The target is a DUF1801 domain-containing protein from Roseateles sp. DAIF2.

Target sequence: MKMVLTNATTPDEYIAWHAGGSWQRRYAEALRAVVGEAAPQLHERLRWGHLVYCRDREAKSPVLLIRIEPQRLLFGFWRGQRLRDIEPRLRPGGKYEMATLELREDTPLARETALRMVAGAAGLAN

Starting binder: MSEEERRRARRLLDALAEHLRELYGEPAAEILSMYDEDDLEGALGAYEQVLWEAVREGDEEAMRKLASIERRKDLPPRLRAIIERVLEEARRA

Predicted starting complex, target first:
């Protein structure tokens, strides 16, 4: 529960604060690099305890997020149900189109697949 | 988990999403869809983080909405406890 709450105010602080183990930091930074390559137009913001990537600076049109938890990372996509052709492990939930990939230390995710997920997400309407 | 426990968890998840929608709109509510009935503690943590962020930013409109939600008679006790803790801390800041 302690790792769910953050006082971080920037993306760098968030990762430093919550990525206690080296694998979470490496994975989170790798995903940040993927987002920057596949969708450089998205604005990276810390919002609601999540590293959120948005179409606007005010974070009103979010596209995807990275969340660091004590034993996992969540790679969530607001329209992720539409991305399941690319990554079938995306888990839908609730009544929305959001779908999430849970990542643990030994969870494989090919860089090419991650790039396709992010590029696809950035091309979808909200 | 029993069917009764799963239904209770689903109802709580729905309440969390509705509160976040009232505070910050659909995008905030949609975050809770990352958590299912088996991950209720994760959902409660995400919910609480939104509330603490509102306090940290001094969002008076969000605080007014939280106070209104706290007064609802059908508010689940777990949510009342979280909201009371957040509002009490906001008064100290």
């Amino acid at each position: 529960m302690k790792m769910v709450l953050t006082n971080a105010t920037t993306p760098d602080e968030y990762i430093a604060w919550h990525a206690g183990g080296s694998w979470q930091r490496r994975y989170a930074e790798a995903l940040r690099a993927v987002v920057g390559e596949a969708a450089p137009q998205l604005h990276e913001r810390l919002r609601w305890g999540h590293l959120v990537y948005c179409r606007d600076r005010e974070a009103k049109s979010p596209v995807l997020l990275i969340r660091i938890e004590p034993q996992r990372l969540l790679f969530g996509f607001w329209r992720g149900q539409r991305l399941r052709d690319i990554e079938p492990r995306l888990r839908p939930g609730g009544k929305y189109e959001m779908a999430t990939l849970e990542l643990r230390e030994d969870t494989p995710l090919a860089r090419e697949t991650a790039l396709r997920m992010v590029a696809g997400a950035a091309g979808l309407a909200n | 988990m029993s069917e009764e426990e799963r239904r209770r968890a689903r109802r709580l998840l729905d309440a969390l999403a509705e509160h976040l929608r009232e505070l910050y709109g659909e995008p905030a509510a949609e975050i809770l869809s990352m958590y299912d009935e088996d991950d209720l503690e994760g959902a409660l943590g995400a919910y609480e983080q939104v509330l603490w962020e509102a306090v940290r930013e001094g969002d008076e409109e969000a605080m007014r909405k939280l106070a209104s939600i706290e007064r609802r008679k059908d508010l689940p006790p777990r949510l009342r406890a979280i909201i009371e803790r957040v509002l009490e801390e906001a008064r100290r800041a």

All structures and outcomes here are computed predictions, untested by experiment.

The first round puts tyrosine in place of Glu30, in the binder's second helix, which touches the target's Tyr96, hydrogen-bonds to its Trp78 and forms a salt bridge with its Arg79. The edit is predicted to destabilize the complex and is dropped. The ring lies against target Trp78, Tyr96 and Met98, but this apparently cannot replace the lost polar interactions.

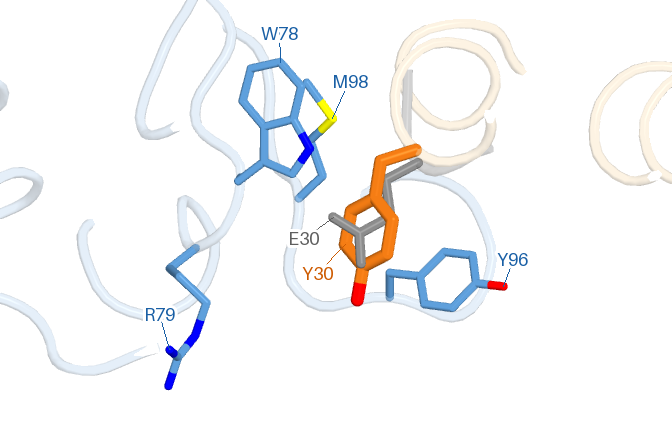
Tyrosine (orange) in place of binder Glu30 (gray), with target Trp78, Arg79, Tyr96 and Met98 (blue). Only one of the repeated predictions is pictured each time, with dashes for its possible hydrogen bonds; the discussion ignores those that don't recur across predictions.

Next come leucine in place of Ala29, which grazes target Tyr96, and alanine in place of third-helix Trp52, which rests on target Leu5. Predicted affinity falls sharply, and both are discarded. The new residues only brush those partners, and binder Pro27 loses its backbone hydrogen bond to target Trp78. The second helix may have shifted, but neither edit can be blamed alone.

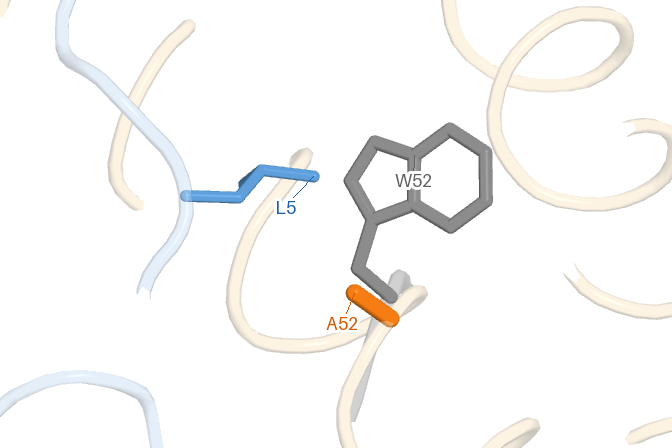
Alanine in place of binder Trp52, beside target Leu5.

Round three tries serine in place of Ala29, at the edge of target Tyr96. Predicted affinity holds steady, and alanine stays. Serine makes equally little contact, suggesting that either small side chain fits.

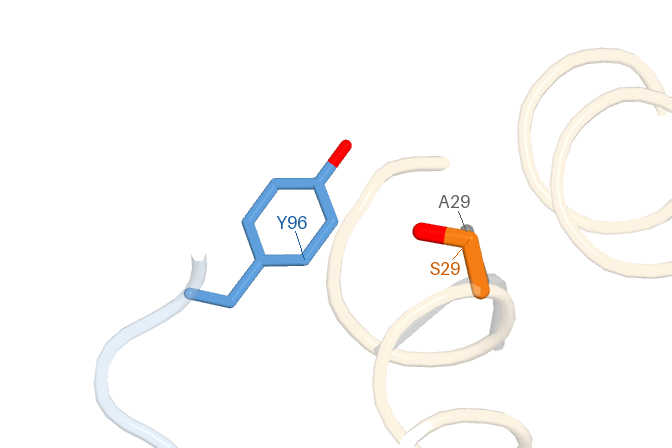
Serine in place of binder Ala29, beside target Tyr96.

Asparagine in place of Asp39 alters a binder loop residue that pairs with target Arg72. The edit is predicted to be tolerated, though it is not kept. Asparagine finds no lasting partner, so this salt bridge seems dispensable.

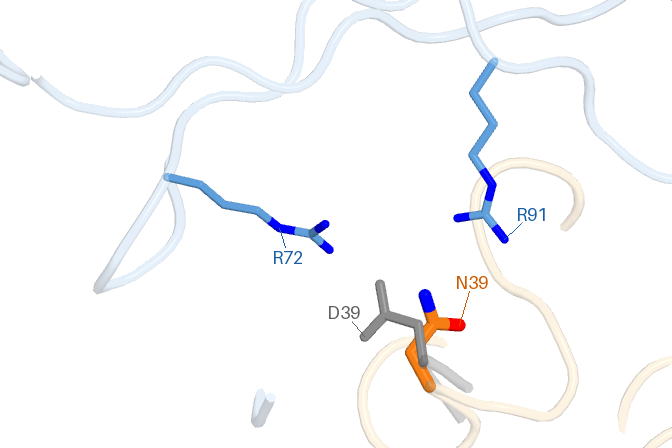
Asparagine in place of binder Asp39, with target Arg72 and Arg91.

Round five combines glycine in place of Ala28, which touches target Trp48, with serine in place of Glu41, which touches target Met1. The pair is computed to be unfavorable and is dropped. Both positions retain only glancing contact. Glycine may cost packing and helix stability, although its effect cannot be separated from the serine's.

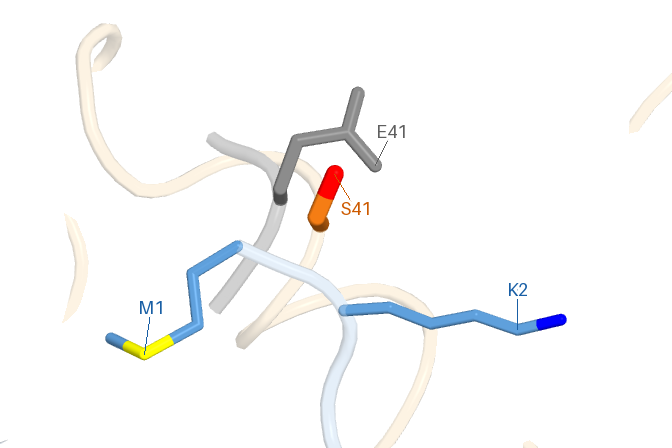
Serine in place of binder Glu41, near target Met1 and Lys2.

The binder next receives leucine in place of Glu26, a hydrogen-bond partner of target Tyr96, and methionine in place of Ala28, against target Trp48. The computed effect is neutral, so neither is adopted. Leucine leans on Tyr96 and methionine on Trp48, and nonpolar contact may make up for the missing bond.

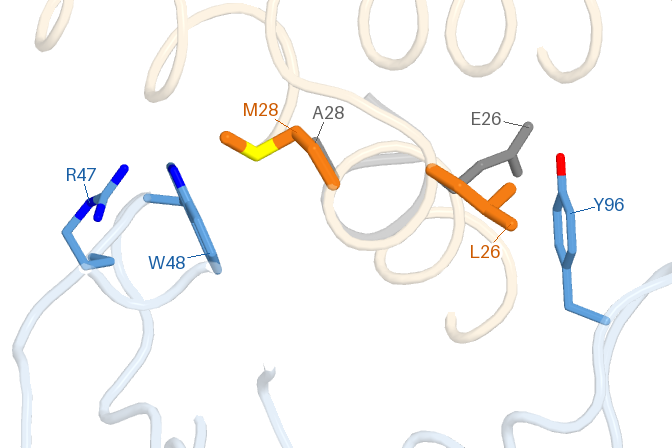
Leucine and methionine in place of binder Glu26 and Ala28, with target Trp48 and Tyr96.

Round seven pairs arginine in place of Glu26, again beside target Tyr96, with valine in place of Ile31, which contacts target Trp48 and Trp78. Predicted affinity is about the same, and neither is kept. Arginine touches Tyr96 without the hydrogen bond. Valine reaches both tryptophans and target His50, probably preserving the hydrophobic fit.

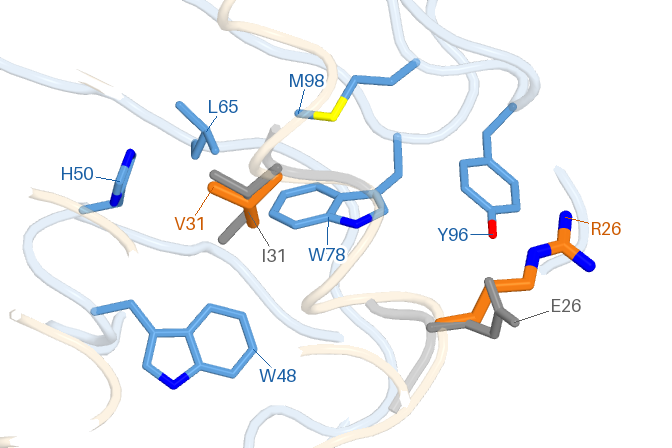
Arginine and valine in place of binder Glu26 and Ile31, with target Trp48, His50, Trp78 and Tyr96.

Methionine in place of Ala28, on target Trp48, is now tested alone. It is predicted to be tolerated without benefit, so the starting binder remains the best design so far. The longer side chain meets the same tryptophan and finds no further partner, which may explain why it adds nothing.

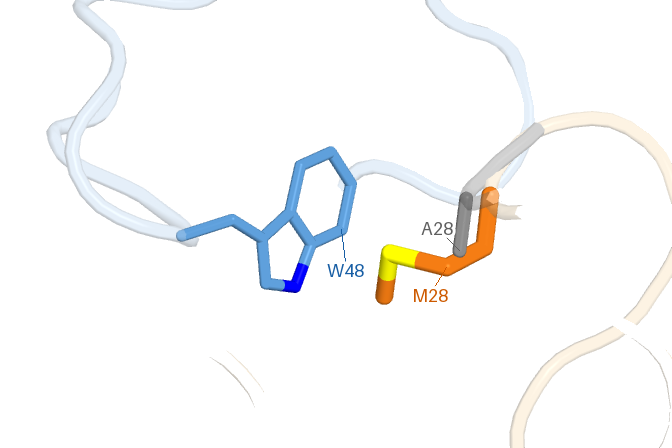
Methionine in place of binder Ala28, beside target Trp48.

Round nine puts glutamate in place of Gly42, a third-helix residue with no persistent target contact. Predicted affinity rises, and the edit is carried forward. The glutamate lies against target Glu69, where like charges should repel, so the contacts do not readily explain the gain. One possibility is that replacing flexible glycine steadies the helix.

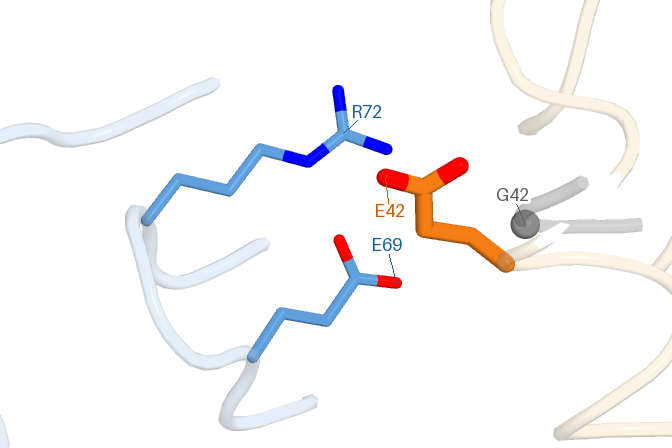
Glutamate in place of binder Gly42, with target Glu69 and Arg72.

The same helix then takes alanine in place of Val50, which touches target Trp48, and arginine in place of Trp52, now resting on target Val4. Together they are predicted to stabilize the complex, and both join the best design so far. Alanine keeps the Trp48 contact, while arginine hydrogen-bonds to target Asn7 and the backbone of target Thr6. From this round alone, either an easier fit at Trp48 or the new bonds could be responsible.

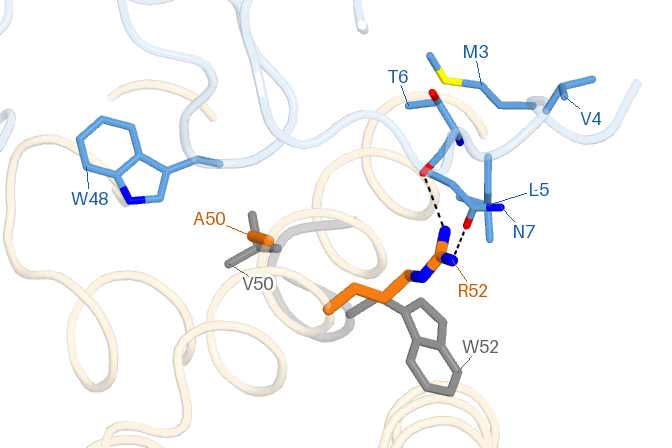
Alanine and arginine in place of binder Val50 and Trp52, with target Val4, Thr6, Asn7 and Trp48.

Phenylalanine in place of Tyr24 removes a hydroxyl from a first-helix ring lying against target Arg47 and Trp48. The edit is computed to be neutral and is left behind. The ring loses Arg47 but still meets Trp48, suggesting that the hydroxyl matters little.

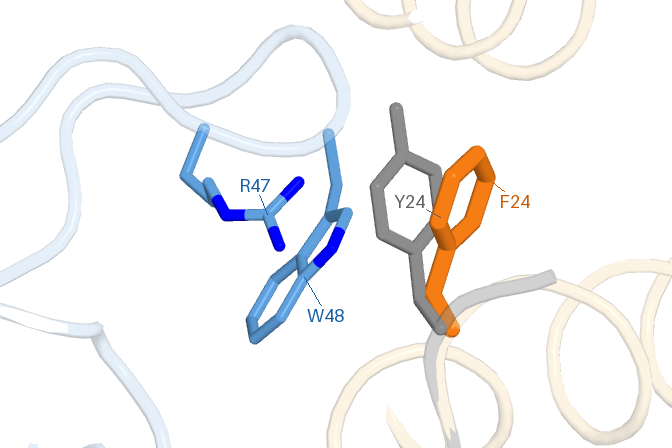
Phenylalanine in place of binder Tyr24, with target Arg47 and Trp48.

Round twelve introduces phenylalanine in place of Glu30, which contacts target Trp78, Arg79 and Tyr96, and histidine in place of Ala50, against target Trp48. The combination is predicted to be severely damaging and is rejected. The binder can no longer be placed reliably, so new contacts cannot be read. Losing the Arg79 salt bridge, crowding Trp48, or both could account for this.

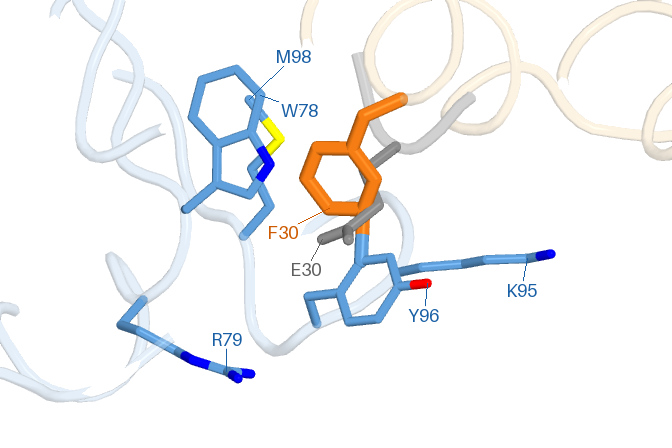
Phenylalanine in place of binder Glu30, with target Trp78, Arg79 and Tyr96.

Next are lysine in place of Arg21, which hydrogen-bonds to target Tyr96 from the first helix, and leucine in place of Ala46, which skims target Trp48, His50 and Arg67. Predicted affinity falls, and both are dropped. Lysine holds no steady contact, while leucine settles against Trp48 and His50. The lost bond or the added bulk may be at fault.

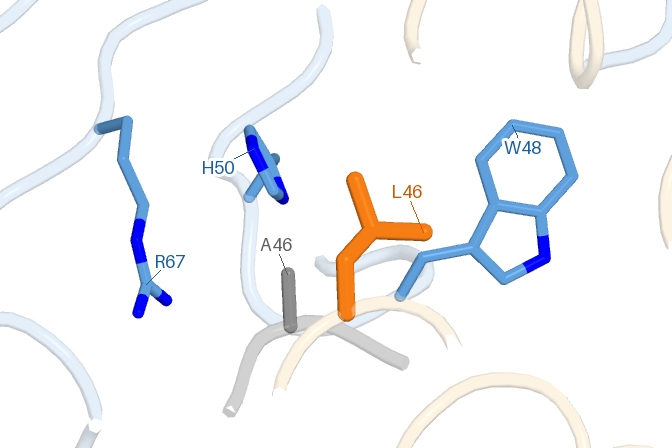
Leucine in place of binder Ala46, with target Trp48, His50 and Arg67.

Round fourteen tries threonine in place of Asp39, the partner of target Arg72, and lysine in place of Arg52, bonded to target Thr6 and Asn7. The pair leaves predicted affinity essentially unchanged and is not adopted. Threonine still touches Arg72 and lysine keeps the Asn7 bond, so the lost salt bridge and Thr6 bond appear inessential.

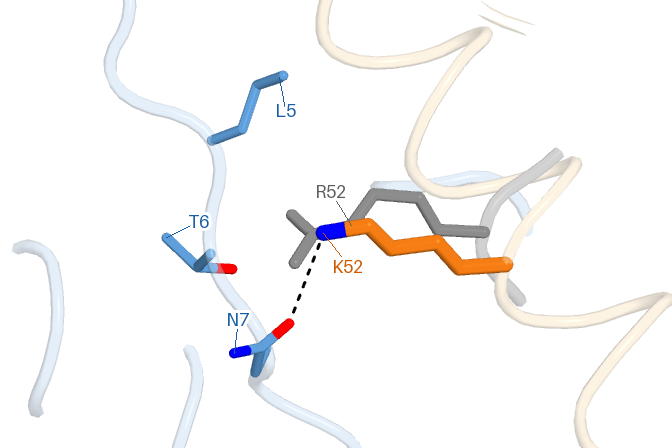
Lysine in place of binder Arg52, with target Leu5, Thr6 and Asn7.

Aspartate in place of Arg52 reverses the charge facing target Thr6 and Asn7. This is predicted to be tolerated, and arginine stays. Aspartate has no lasting target contact, which suggests that arginine's bonds contribute little, although a new salt bridge between binder Glu53 and target Arg47 may compensate.

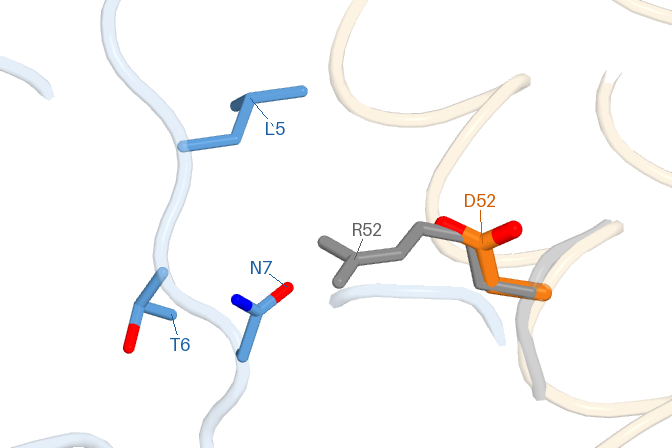
Aspartate in place of binder Arg52, with target Leu5, Thr6 and Asn7.

Farther along the third helix come aspartate in place of Arg56, which touches target Thr9, and tyrosine in place of Glu57, which forms a salt bridge with target Arg47. The computed outcome is level, and neither is kept. Aspartate loses contact, while tyrosine hydrogen-bonds to the backbone of target Leu46. Binder Glu53 takes over the pairing with Arg47, perhaps cushioning the change.

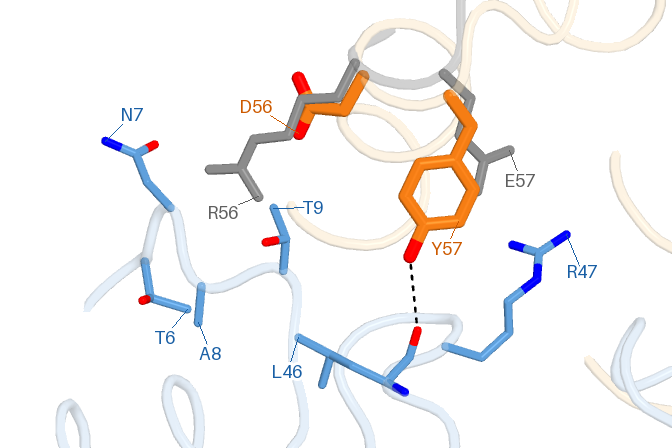
Aspartate and tyrosine in place of binder Arg56 and Glu57, with target Thr9, Leu46 and Arg47.

Round seventeen puts tryptophan in place of Arg52, exchanging the partner of target Thr6 and Asn7 for the original residue. Predicted affinity hardly moves, and arginine is retained. Tryptophan rests on target Leu5 and makes neither hydrogen bond. Because this variant keeps Ala50 and fares about as well, that alanine probably supplies most of the gain in round ten.

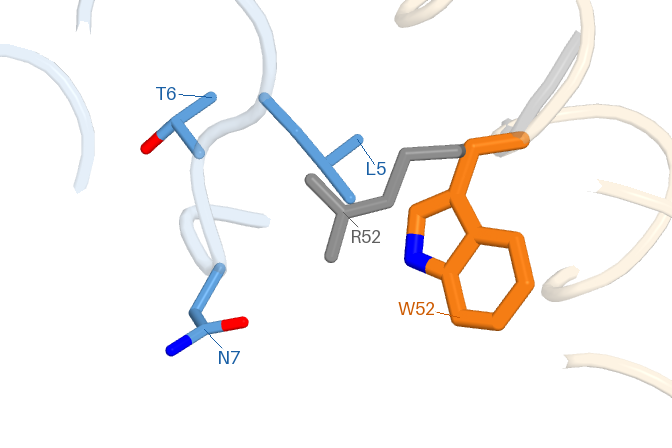
Tryptophan in place of binder Arg52, with target Leu5, Thr6 and Asn7.

The best design overall carries glutamate in place of Gly42, alanine in place of Val50 and arginine in place of Trp52. It is computed to be far more favorable than the start, with a confidently predicted interface.

Final binder: MSEEERRRARRLLDALAEHLRELYGEPAAEILSMYDEDDLEEALGAYEQALREAVREGDEEAMRKLASIERRKDLPPRLRAIIERVLEEARRA

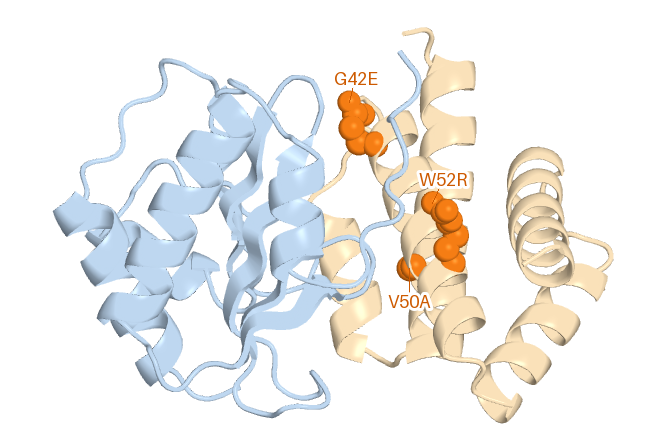
The final complex, with the target pale blue, the binder pale orange and the changed side chains as orange spheres.

The predictions favor a binder that surrounds target Trp48 with an aromatic ring at position 24, a branched hydrophobic residue at 31, alanine or methionine at 28 and a small alanine at 50. Binder Met34 extends this nonpolar surface to target Leu65 and Met98, though it is never edited. They also favor Glu30 in the binder, paired with target Arg79 beside Trp78 and Tyr96, and glutamate over glycine at 42, possibly for the helix's sake. Binder positions 26, 39 and 52 accept varied side chains, so a modelled hydrogen bond or salt bridge there need not be important.

The clearest thing to avoid is an aromatic residue at binder position 30. Histidine at 50, leucine at 29 or 46, glycine at 28, serine at 41, lysine at 21 and alanine at 52 also deserve caution, although each is seen only within a pair computed to be unfavorable.